Q: The target is a pyridoxamine 5'-phosphate oxidase N-terminal domain-containing protein from Clostridia.

Target sequence: MNIPKDIIELIENENLCAMATCLENKPYLSLMNFTYLENENKIILSSRKNSRKYSNIQKNKNISLLISSSSNKQSATLLGTAVTIDDKNEKKYTEMHKENINMPQFISGNNIGLIVFSIEEIIISDSQDQVKYIKEDE

Starting minibinder: SKILSIIVAIENNPDKKKEGAEEILKTLSESLDKGTLSKEDKELGVSYTKRLIEQLDEESAEEIRKLLAEFQEKVKNN

This is the structural model for those sequences.
Amino acid sequence: MNIPKDIIELIENENLCAMATCLENKPYLSLMNFTYLENENKIILSSRKNSRKYSNIQKNKNISLLISSSSNKQSATLLGTAVTIDDKNEKKYTEMHKENINMPQFISGNNIGLIVFSIEEIIISDSQDQVKYIKEDE
Amino acid sequence: SKILSIIVAIENNPDKKKEGAEEILKTLSESLDKGTLSKEDKELGVSYTKRLIEQLDEESAEEIRKLLAEFQEKVKNN
């Protein structure tokens, strides 16, 4: 996936997103801290294992994220799939996420799991009503 | 915003409300010392800390009230 540099910068300069999950045609939105892994084209999030969003992902891997930047007056909708991983089973992503967020103590513990999101499509909107569509190459 | 990011972390792990309140107040104080504390972050941080106090046991709530009062006195003297 060839992501334009300005879009990479938008994602890298933000640490909050809205995450949409869905189960049985019932959508659920939540605010999340996130970490972008540019080299892998992945986004790491964390949540309590007993949360609705965590269980929704386990039953329906199709999610979307919305990242916005007031400074650039842009937003990015990221479409793709996620998997849940027990944080004790994936130390690389856990450590990268801990270093990126303000309160690393909130992403550790036996009640916390990781969400690893793979970006498949990006829809960009800006203040001039221009829309860009970026899709993962096969 | 540093304060909103901490709030989101607390909301995603609500077993750590006392620790979250402590982190908010520490961040507010550090930002005040550096001259980088916006009015919006101050208001958000103080307001959310008061909400957390209502959800804590009395011993923890008293500790956080003391820290909040210390921060607010620091603002008056700055």

A: All structures and outcomes here come from computed predictions, not from measurements.

Q: The first candidate mutates the binder with Leu4Phe, Asp15Ser, Glu19Arg and Glu23Met. Leu4 rests on target Leu16, Asp15 forms a salt bridge with target Arg48, and Glu23 contacts target Met103, which Glu19 grazes. How does predicted binding shift, if at all?

A: It shifts downward in the prediction, so the starting design stays. No reliable bound arrangement emerges, and no single mutation can be blamed.

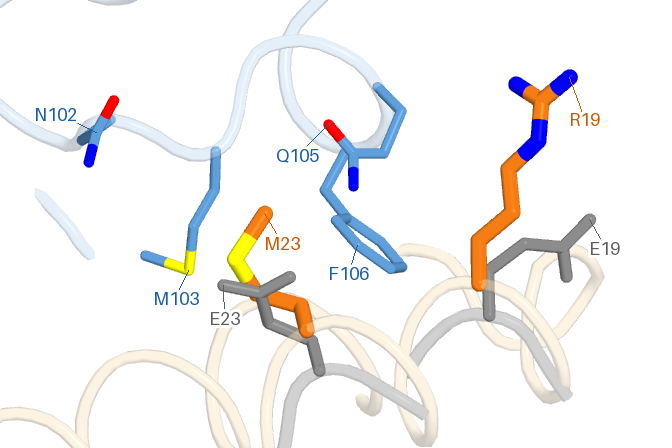
Binder Glu23Met and Glu19Arg are shown near target Met103 and Phe106, with old side chains gray, new ones orange and target residues blue. Only one of the repeated predictions is pictured each time, with dashes for its possible hydrogen bonds; the text follows the consensus of the predictions, so the two can differ.

Q: Binder Asn13, in a loop, touches target Phe106 and Ile112 and hydrogen-bonds to the Phe106 backbone. Does Asn13Phe reduce predicted affinity?

A: No, predicted affinity seems steady, and the mutation is set aside. The ring keeps both neighbors and reaches target Ser47 and Arg48. The hydrogen bond disappears, as does a backbone bond between binder Ala9 and target Asn33, so the added packing may merely offset those losses.

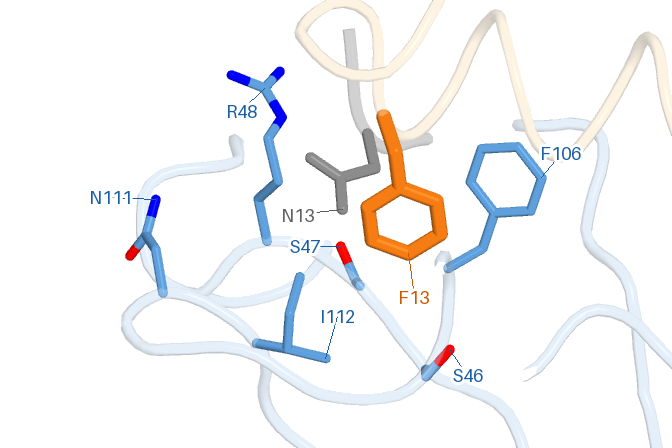
Binder Asn13Phe is shown with target Ser47, Arg48, Phe106 and Ile112.

Q: Next come Asn13Lys, Asp15Met, Gly20Ala and Glu23Gln. The original residues meet target Phe106, Ile112, Arg48 and Met103, with Gly20 making only glancing contact. Is predicted binding better, worse or the same?

A: Far worse, with no dependable complex predicted. Adding a positive charge near target Arg48 while removing its acidic partner could be unfavorable, though these changes aren't separated.

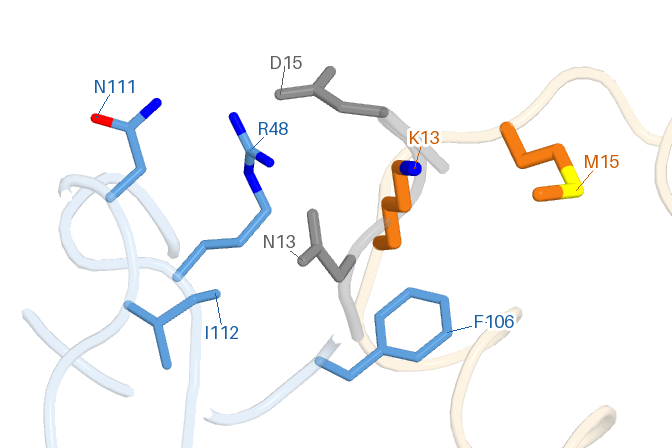
Binder Asn13Lys and Asp15Met appear beside target Arg48, Phe106 and Ile112.

Q: Binder Lys16 lies against target Phe106. How does modelled binding shift with Lys16Leu?

A: Modelled binding hardly shifts, so lysine stays. Leucine meets the same ring, suggesting that lysine's hydrocarbon stem matters more here than its charge.

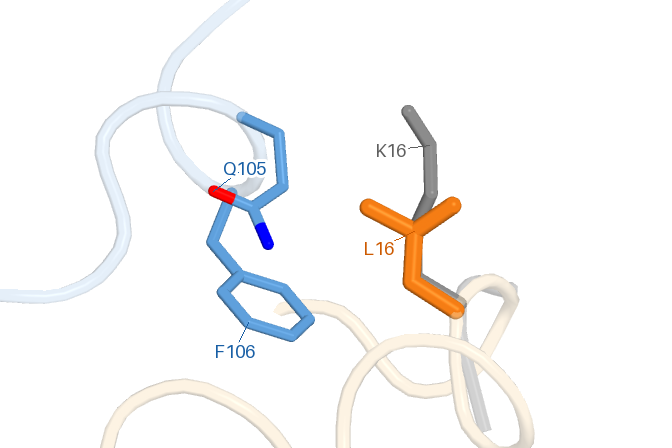
Binder Lys16Leu is shown with target Gln105 and Phe106.

Q: Binder Lys2 grazes target Asn102, while Ile6, Glu23 and, faintly, Glu19 touch target Met103. Do Lys2Pro, Ile6Gly, Glu19Arg and Glu23Asp together reduce expected affinity?

A: No, expected affinity holds about level, and none is kept. Pro2 makes a backbone hydrogen bond with target Asn102, Arg19 meets target Phe106, and Asp23 hydrogen-bonds to target Gln105. Binder Asp23 and Ile24 both touch target Met103. However, Gly6 offers little contact and binder Ala9 leaves target Phe106, so gains and losses may cancel.

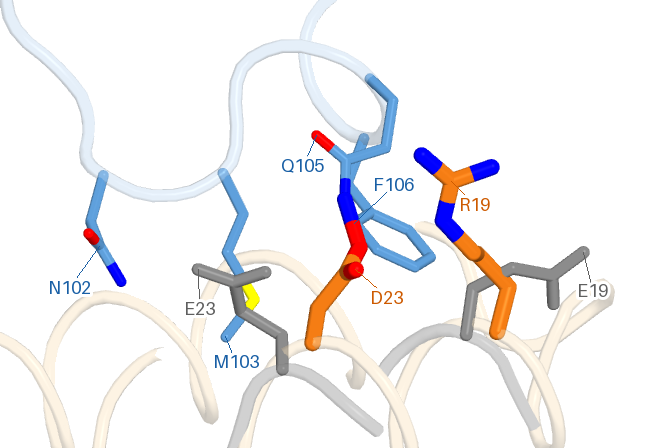
Binder Glu23Asp and Glu19Arg appear with target Met103, Gln105 and Phe106.

Q: Glu23, on the binder's second helix, leans on target Met103. Is Glu23Leu alone predicted to bind better, worse or the same?

A: It is predicted to bind better and becomes the best design so far. Leucine keeps the Met103 contact, and binder Lys16 now also meets target Gln105. A nonpolar side chain probably suits methionine's greasy surface better than a carboxylate does.

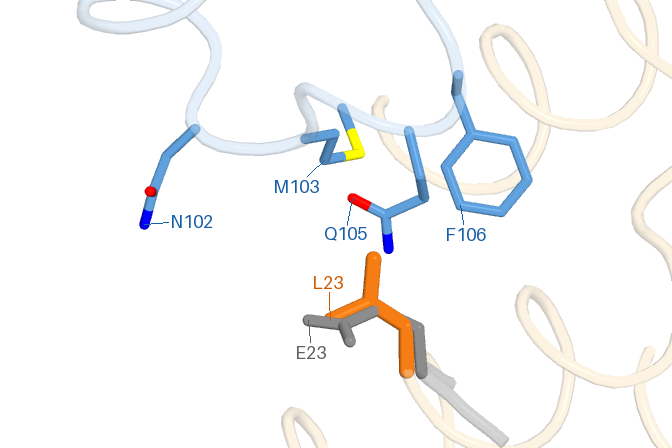
Binder Glu23Leu is shown with target Met103, Gln105 and Phe106.

Q: On that background, consider Ser5Met, Ala9Asp and Lys16Arg. Ser5 and Ala9 hydrogen-bond with target Asn33. Ser5 also touches target Leu16, Ala9 target Met103 and Phe106, and Lys16 target Gln105 and Phe106. Which way, if any, does computed binding move?

A: Computed binding falls sharply, and the binder's placement becomes uncertain. Forcing aspartate's charge against nonpolar residues is a plausible cause, but the other mutations may contribute.

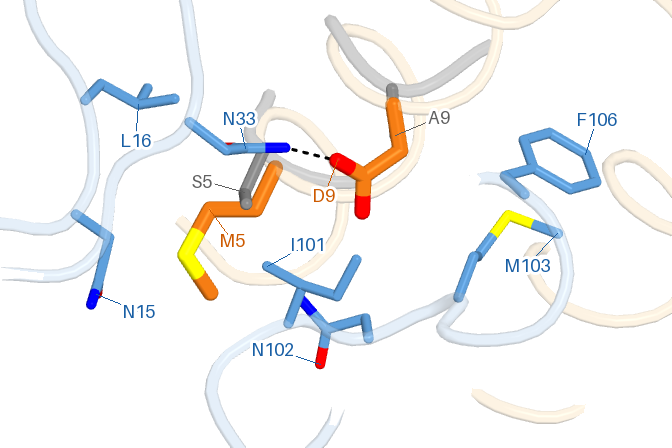
Binder Ala9Asp and Ser5Met appear with target Leu16, Asn33, Met103 and Phe106.

Q: Binder Ala9 sits on the first helix, against target Met103 and Phe106. Does Ala9Leu reduce predicted affinity?

A: Yes, predicted affinity drops greatly. Leucine retains the backbone bond with target Asn33 and the Phe106 contact, but loses Met103. Binder Lys16 leaves target Gln105, although binder Asp15 gains a hydrogen bond to target Asn111. Since both side chains are nonpolar, size is the likely problem: this spot seems to have little spare room.

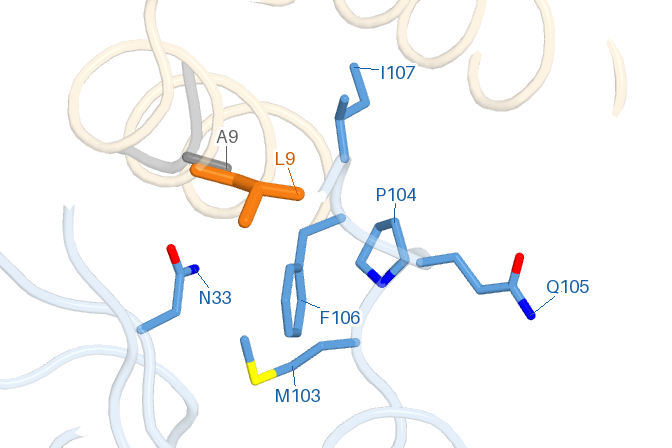
Binder Ala9Leu is shown with target Asn33, Met103 and Phe106.

Q: Binder Leu4 contacts target Leu16. How does Leu4Arg compare with the best design so far in modelled binding?

A: Modelled binding is about the same, so it isn't adopted. Arginine only brushes Leu16. Hydrogen bonds form from binder Ser5, Asn12 and Lys16 to target Asn15, Arg48 and Gln105, respectively. Meanwhile, binder Ser5 and Ala9 give up bonds to target Asn33, and Lys16 loses its packing against Gln105. The exchange appears roughly even.

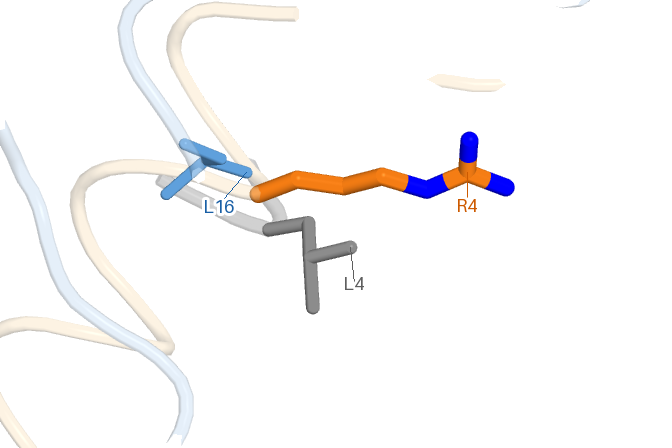
Binder Leu4Arg appears beside target Leu16.

Q: Another candidate combines Leu4Tyr, Val8Gly, Ala9Leu and Asn13Glu. Leu4 touches target Leu16, and Val8 nestles among target Leu16, Leu31 and Met32. Between them, Ala9 and Asn13 cover target Met103, Phe106 and Ile112. How does expected binding shift?

A: Expected binding shifts steeply downward, without a trustworthy bound structure. Ala9Leu is already costly alone. Glycine may add to the damage by removing valine's packing and loosening the helix.

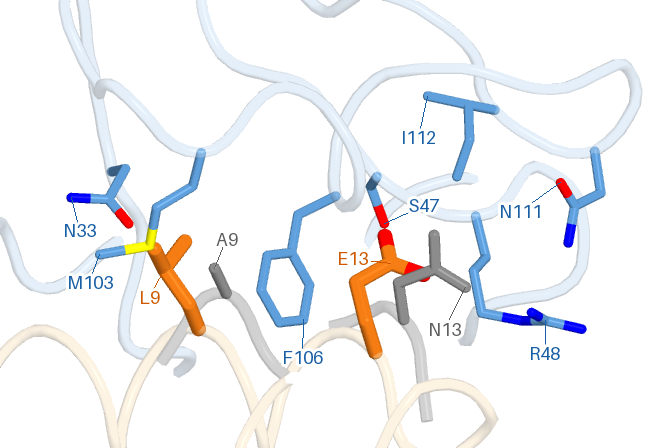
Binder Ala9Leu and Asn13Glu are shown with target Asn33, Arg48, Phe106 and Ile112.

Q: What about Leu4Arg, Ser5Gln and Asn13Phe? Leu4 and Ser5 touch target Leu16, Ser5 bonds to target Asn33, and Asn13 meets target Phe106 and Ile112. Does this combination reduce computed affinity?

A: No, computed affinity seems to increase, and all three mutations carry forward. Gln5 lies against target Asn15 and Leu16 and keeps a backbone bond with Asn33. Phe13 extends its contacts to target Ser47 and Arg48, while Arg4 skims Leu16. Binder Lys2 now touches target Met103 and bonds to the target's Ile101 backbone, though binder Ala9 loses its Asn33 bond.

Leu4Arg and Asn13Phe each change little alone, but Ser5Gln has no separate test, so the gain could reflect either glutamine or the combination.

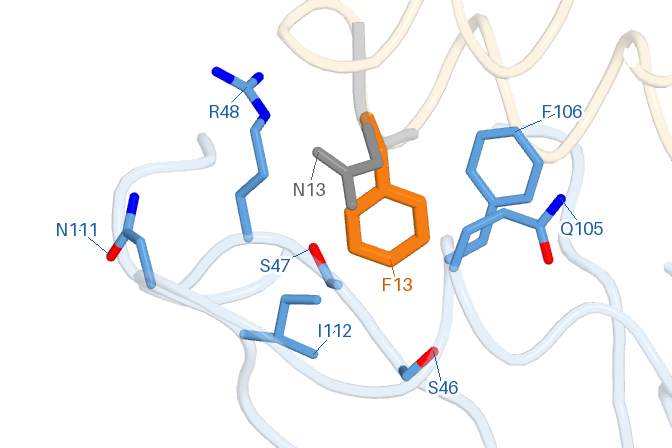
Binder Asn13Phe appears among target Ser47, Arg48, Phe106 and Ile112.

Q: Now take Lys2Trp, Asn12Ile, Phe13Leu and Pro14Glu. Lys2 and Phe13 have the contacts just described, and Pro14 rests on target Arg48. Asn12 hydrogen-bonds with target Lys53, Arg48 and the Leu31 backbone. Is predicted binding better, worse or unchanged?

A: Predicted binding is much worse, with no settled docking position. Isoleucine cannot make asparagine's side-chain hydrogen bonds, which is one possible explanation among several.

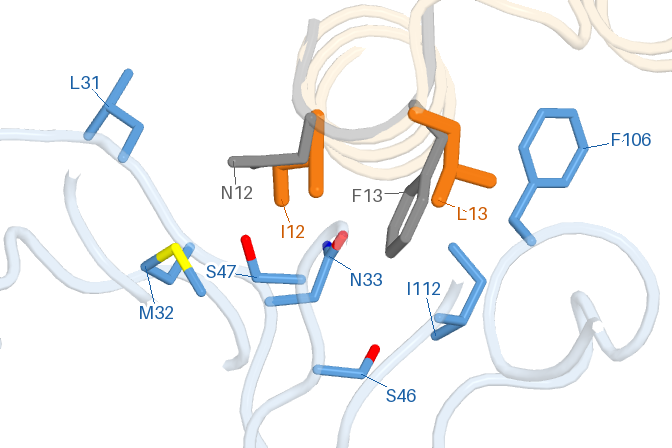
Binder Phe13Leu and Asn12Ile are shown with target Leu31, Ser47, Phe106 and Ile112.

Q: Pro14Arg alone replaces the loop proline lying against target Arg48. Does modelled binding shift?

A: Modelled binding shifts downward, so proline stays. The new arginine still touches Arg48, bringing positive charges close together where they probably repel. Binder Lys2 also loses contact with target Met103.

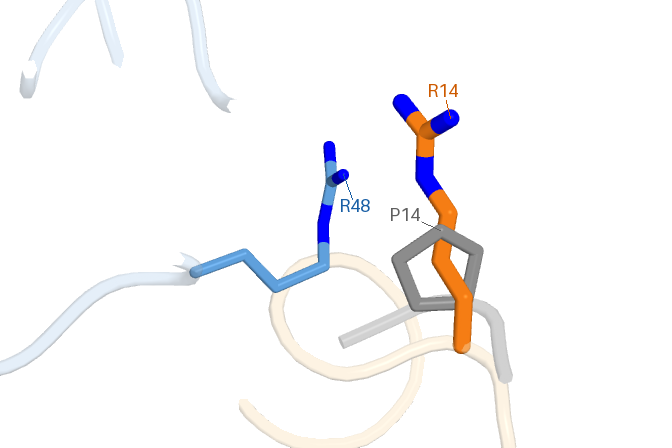
Binder Pro14Arg appears beside target Arg48.

Q: Binder Ser31, on the second helix, has no lasting contact with the target. Does Ser31Gln reduce expected affinity?

A: No, expected affinity seems steady, and the design stays as it is. Glutamine doesn't engage the target either, which likely explains the indifference.

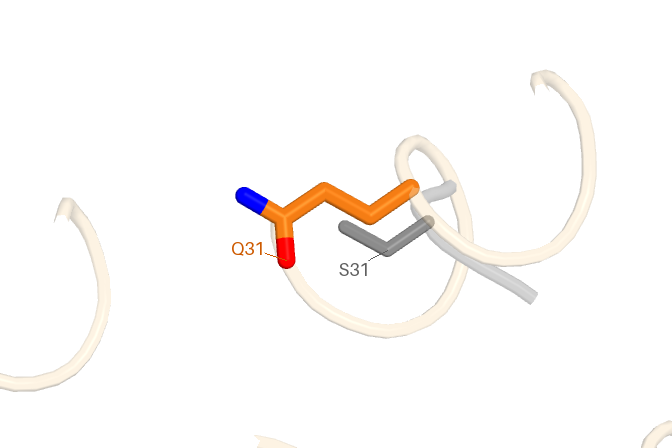
Binder Ser31Gln is shown with no target residue close enough to draw.

Q: Suppose Ser31Gln joins Ile10Val, Glu19Asp and Val75Ala. Of the original residues, only Ile10 consistently touches the target, at Phe106. Is computed binding better, worse or the same?

A: Computed binding is better, making this the best design so far. Val10 keeps the Phe106 contact, Asp19 grazes target Gln105, and Gln31 and Ala75 have no stable target partner. Binder Ala9 loses contact with target Met103. These contacts don't explain the gain, and no individual mutation can take the credit.

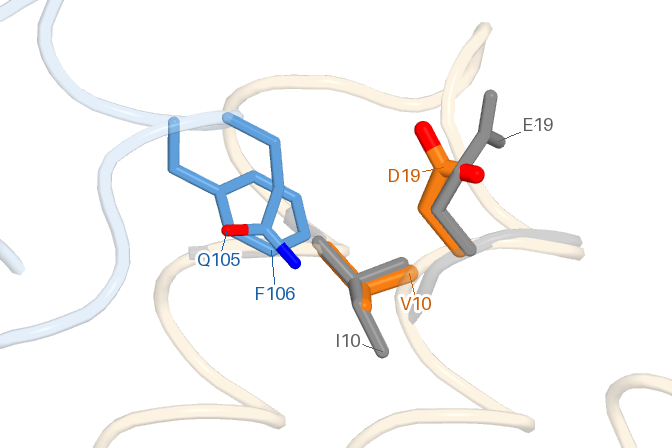
Binder Ile10Val and Glu19Asp appear with target Gln105 and Phe106.

Q: Consider Val8Gly, Asn12Asp, Phe13Asp and Lys16Leu. Val8 meets target Leu16, Leu31 and Met32, while Asn12 bonds with target Leu31, Arg48 and Lys53. Phe13 spans target Ser47, Arg48, Phe106 and Ile112, and Lys16 touches target Gln105 and Phe106. How does predicted binding shift?

A: Predicted binding shifts far downward, and no convincing complex forms. Lys16Leu alone is tolerated in the starting design, so suspicion falls on the lost valine and phenylalanine packing and the altered hydrogen bonding at position 12.

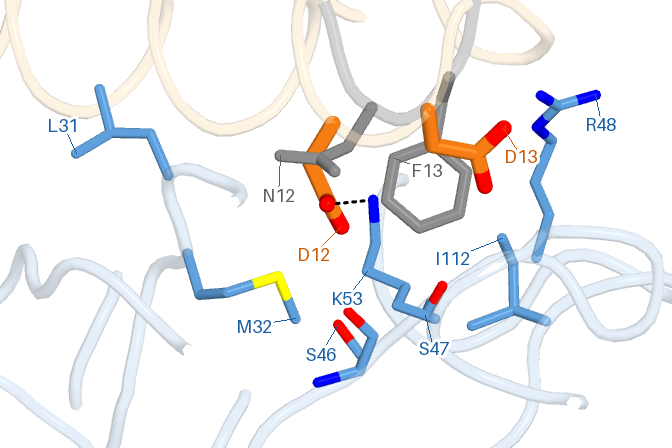
Binder Asn12Asp and Phe13Asp are shown with target Leu31, Arg48, Lys53 and Ile112.

Q: Which design comes out best overall?

A: The one carrying Leu4Arg, Ser5Gln, Ile10Val, Asn13Phe, Glu19Asp, Glu23Leu, Ser31Gln and Val75Ala. It is predicted to bind far better than the start, with a confidently modelled interface.

Its sequence is: SKIRQIIVAVENFPDKKKDGAELILKTLSEQLDKGTLSKEDKELGVSYTKRLIEQLDEESAEEIRKLLAEFQEKAKNN

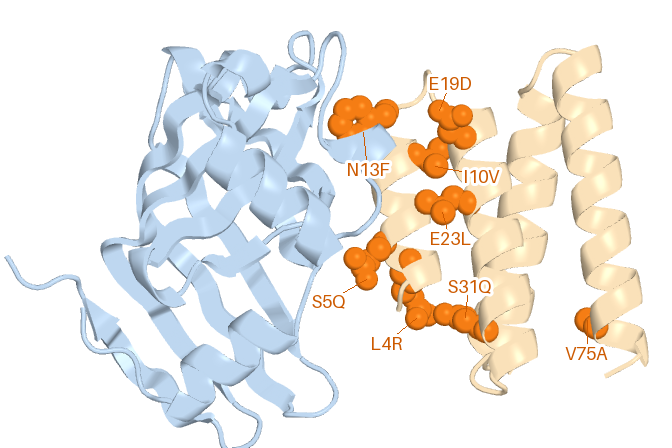
The final complex shows the target in pale blue and the binder in pale orange, with side chains that differ from the start as orange spheres.

Q: What does this target want from a binder?

A: The predictions favor an interface carried mainly by the binder's first helix and the following loop. For nonpolar contact, binder Val8 fits against target Leu16, Leu31 and Met32, while binder Ile6 and the second helix's Leu23 cover target Met103. Around target Phe106 sit the binder's small Ala9, aliphatic Val10, aromatic Phe13 and Lys16. For hydrogen bonds, binder Gln5 pairs with target Asn33, binder Asn12 with target Leu31, Arg48 and Lys53, and binder Lys2 with target Ile101.

Single mutations give the clearest predicted preferences in the binder: choose leucine over glutamate at 23, avoid bulk at 9, and avoid a positive charge at 14, beside target Arg48. Positions 4, 16 and 31 tolerate the substitutions tried alone. The predictions also disfavor glycine at 8, acids at 9 or 13, and replacing Asn12, though that evidence comes only from combined mutations.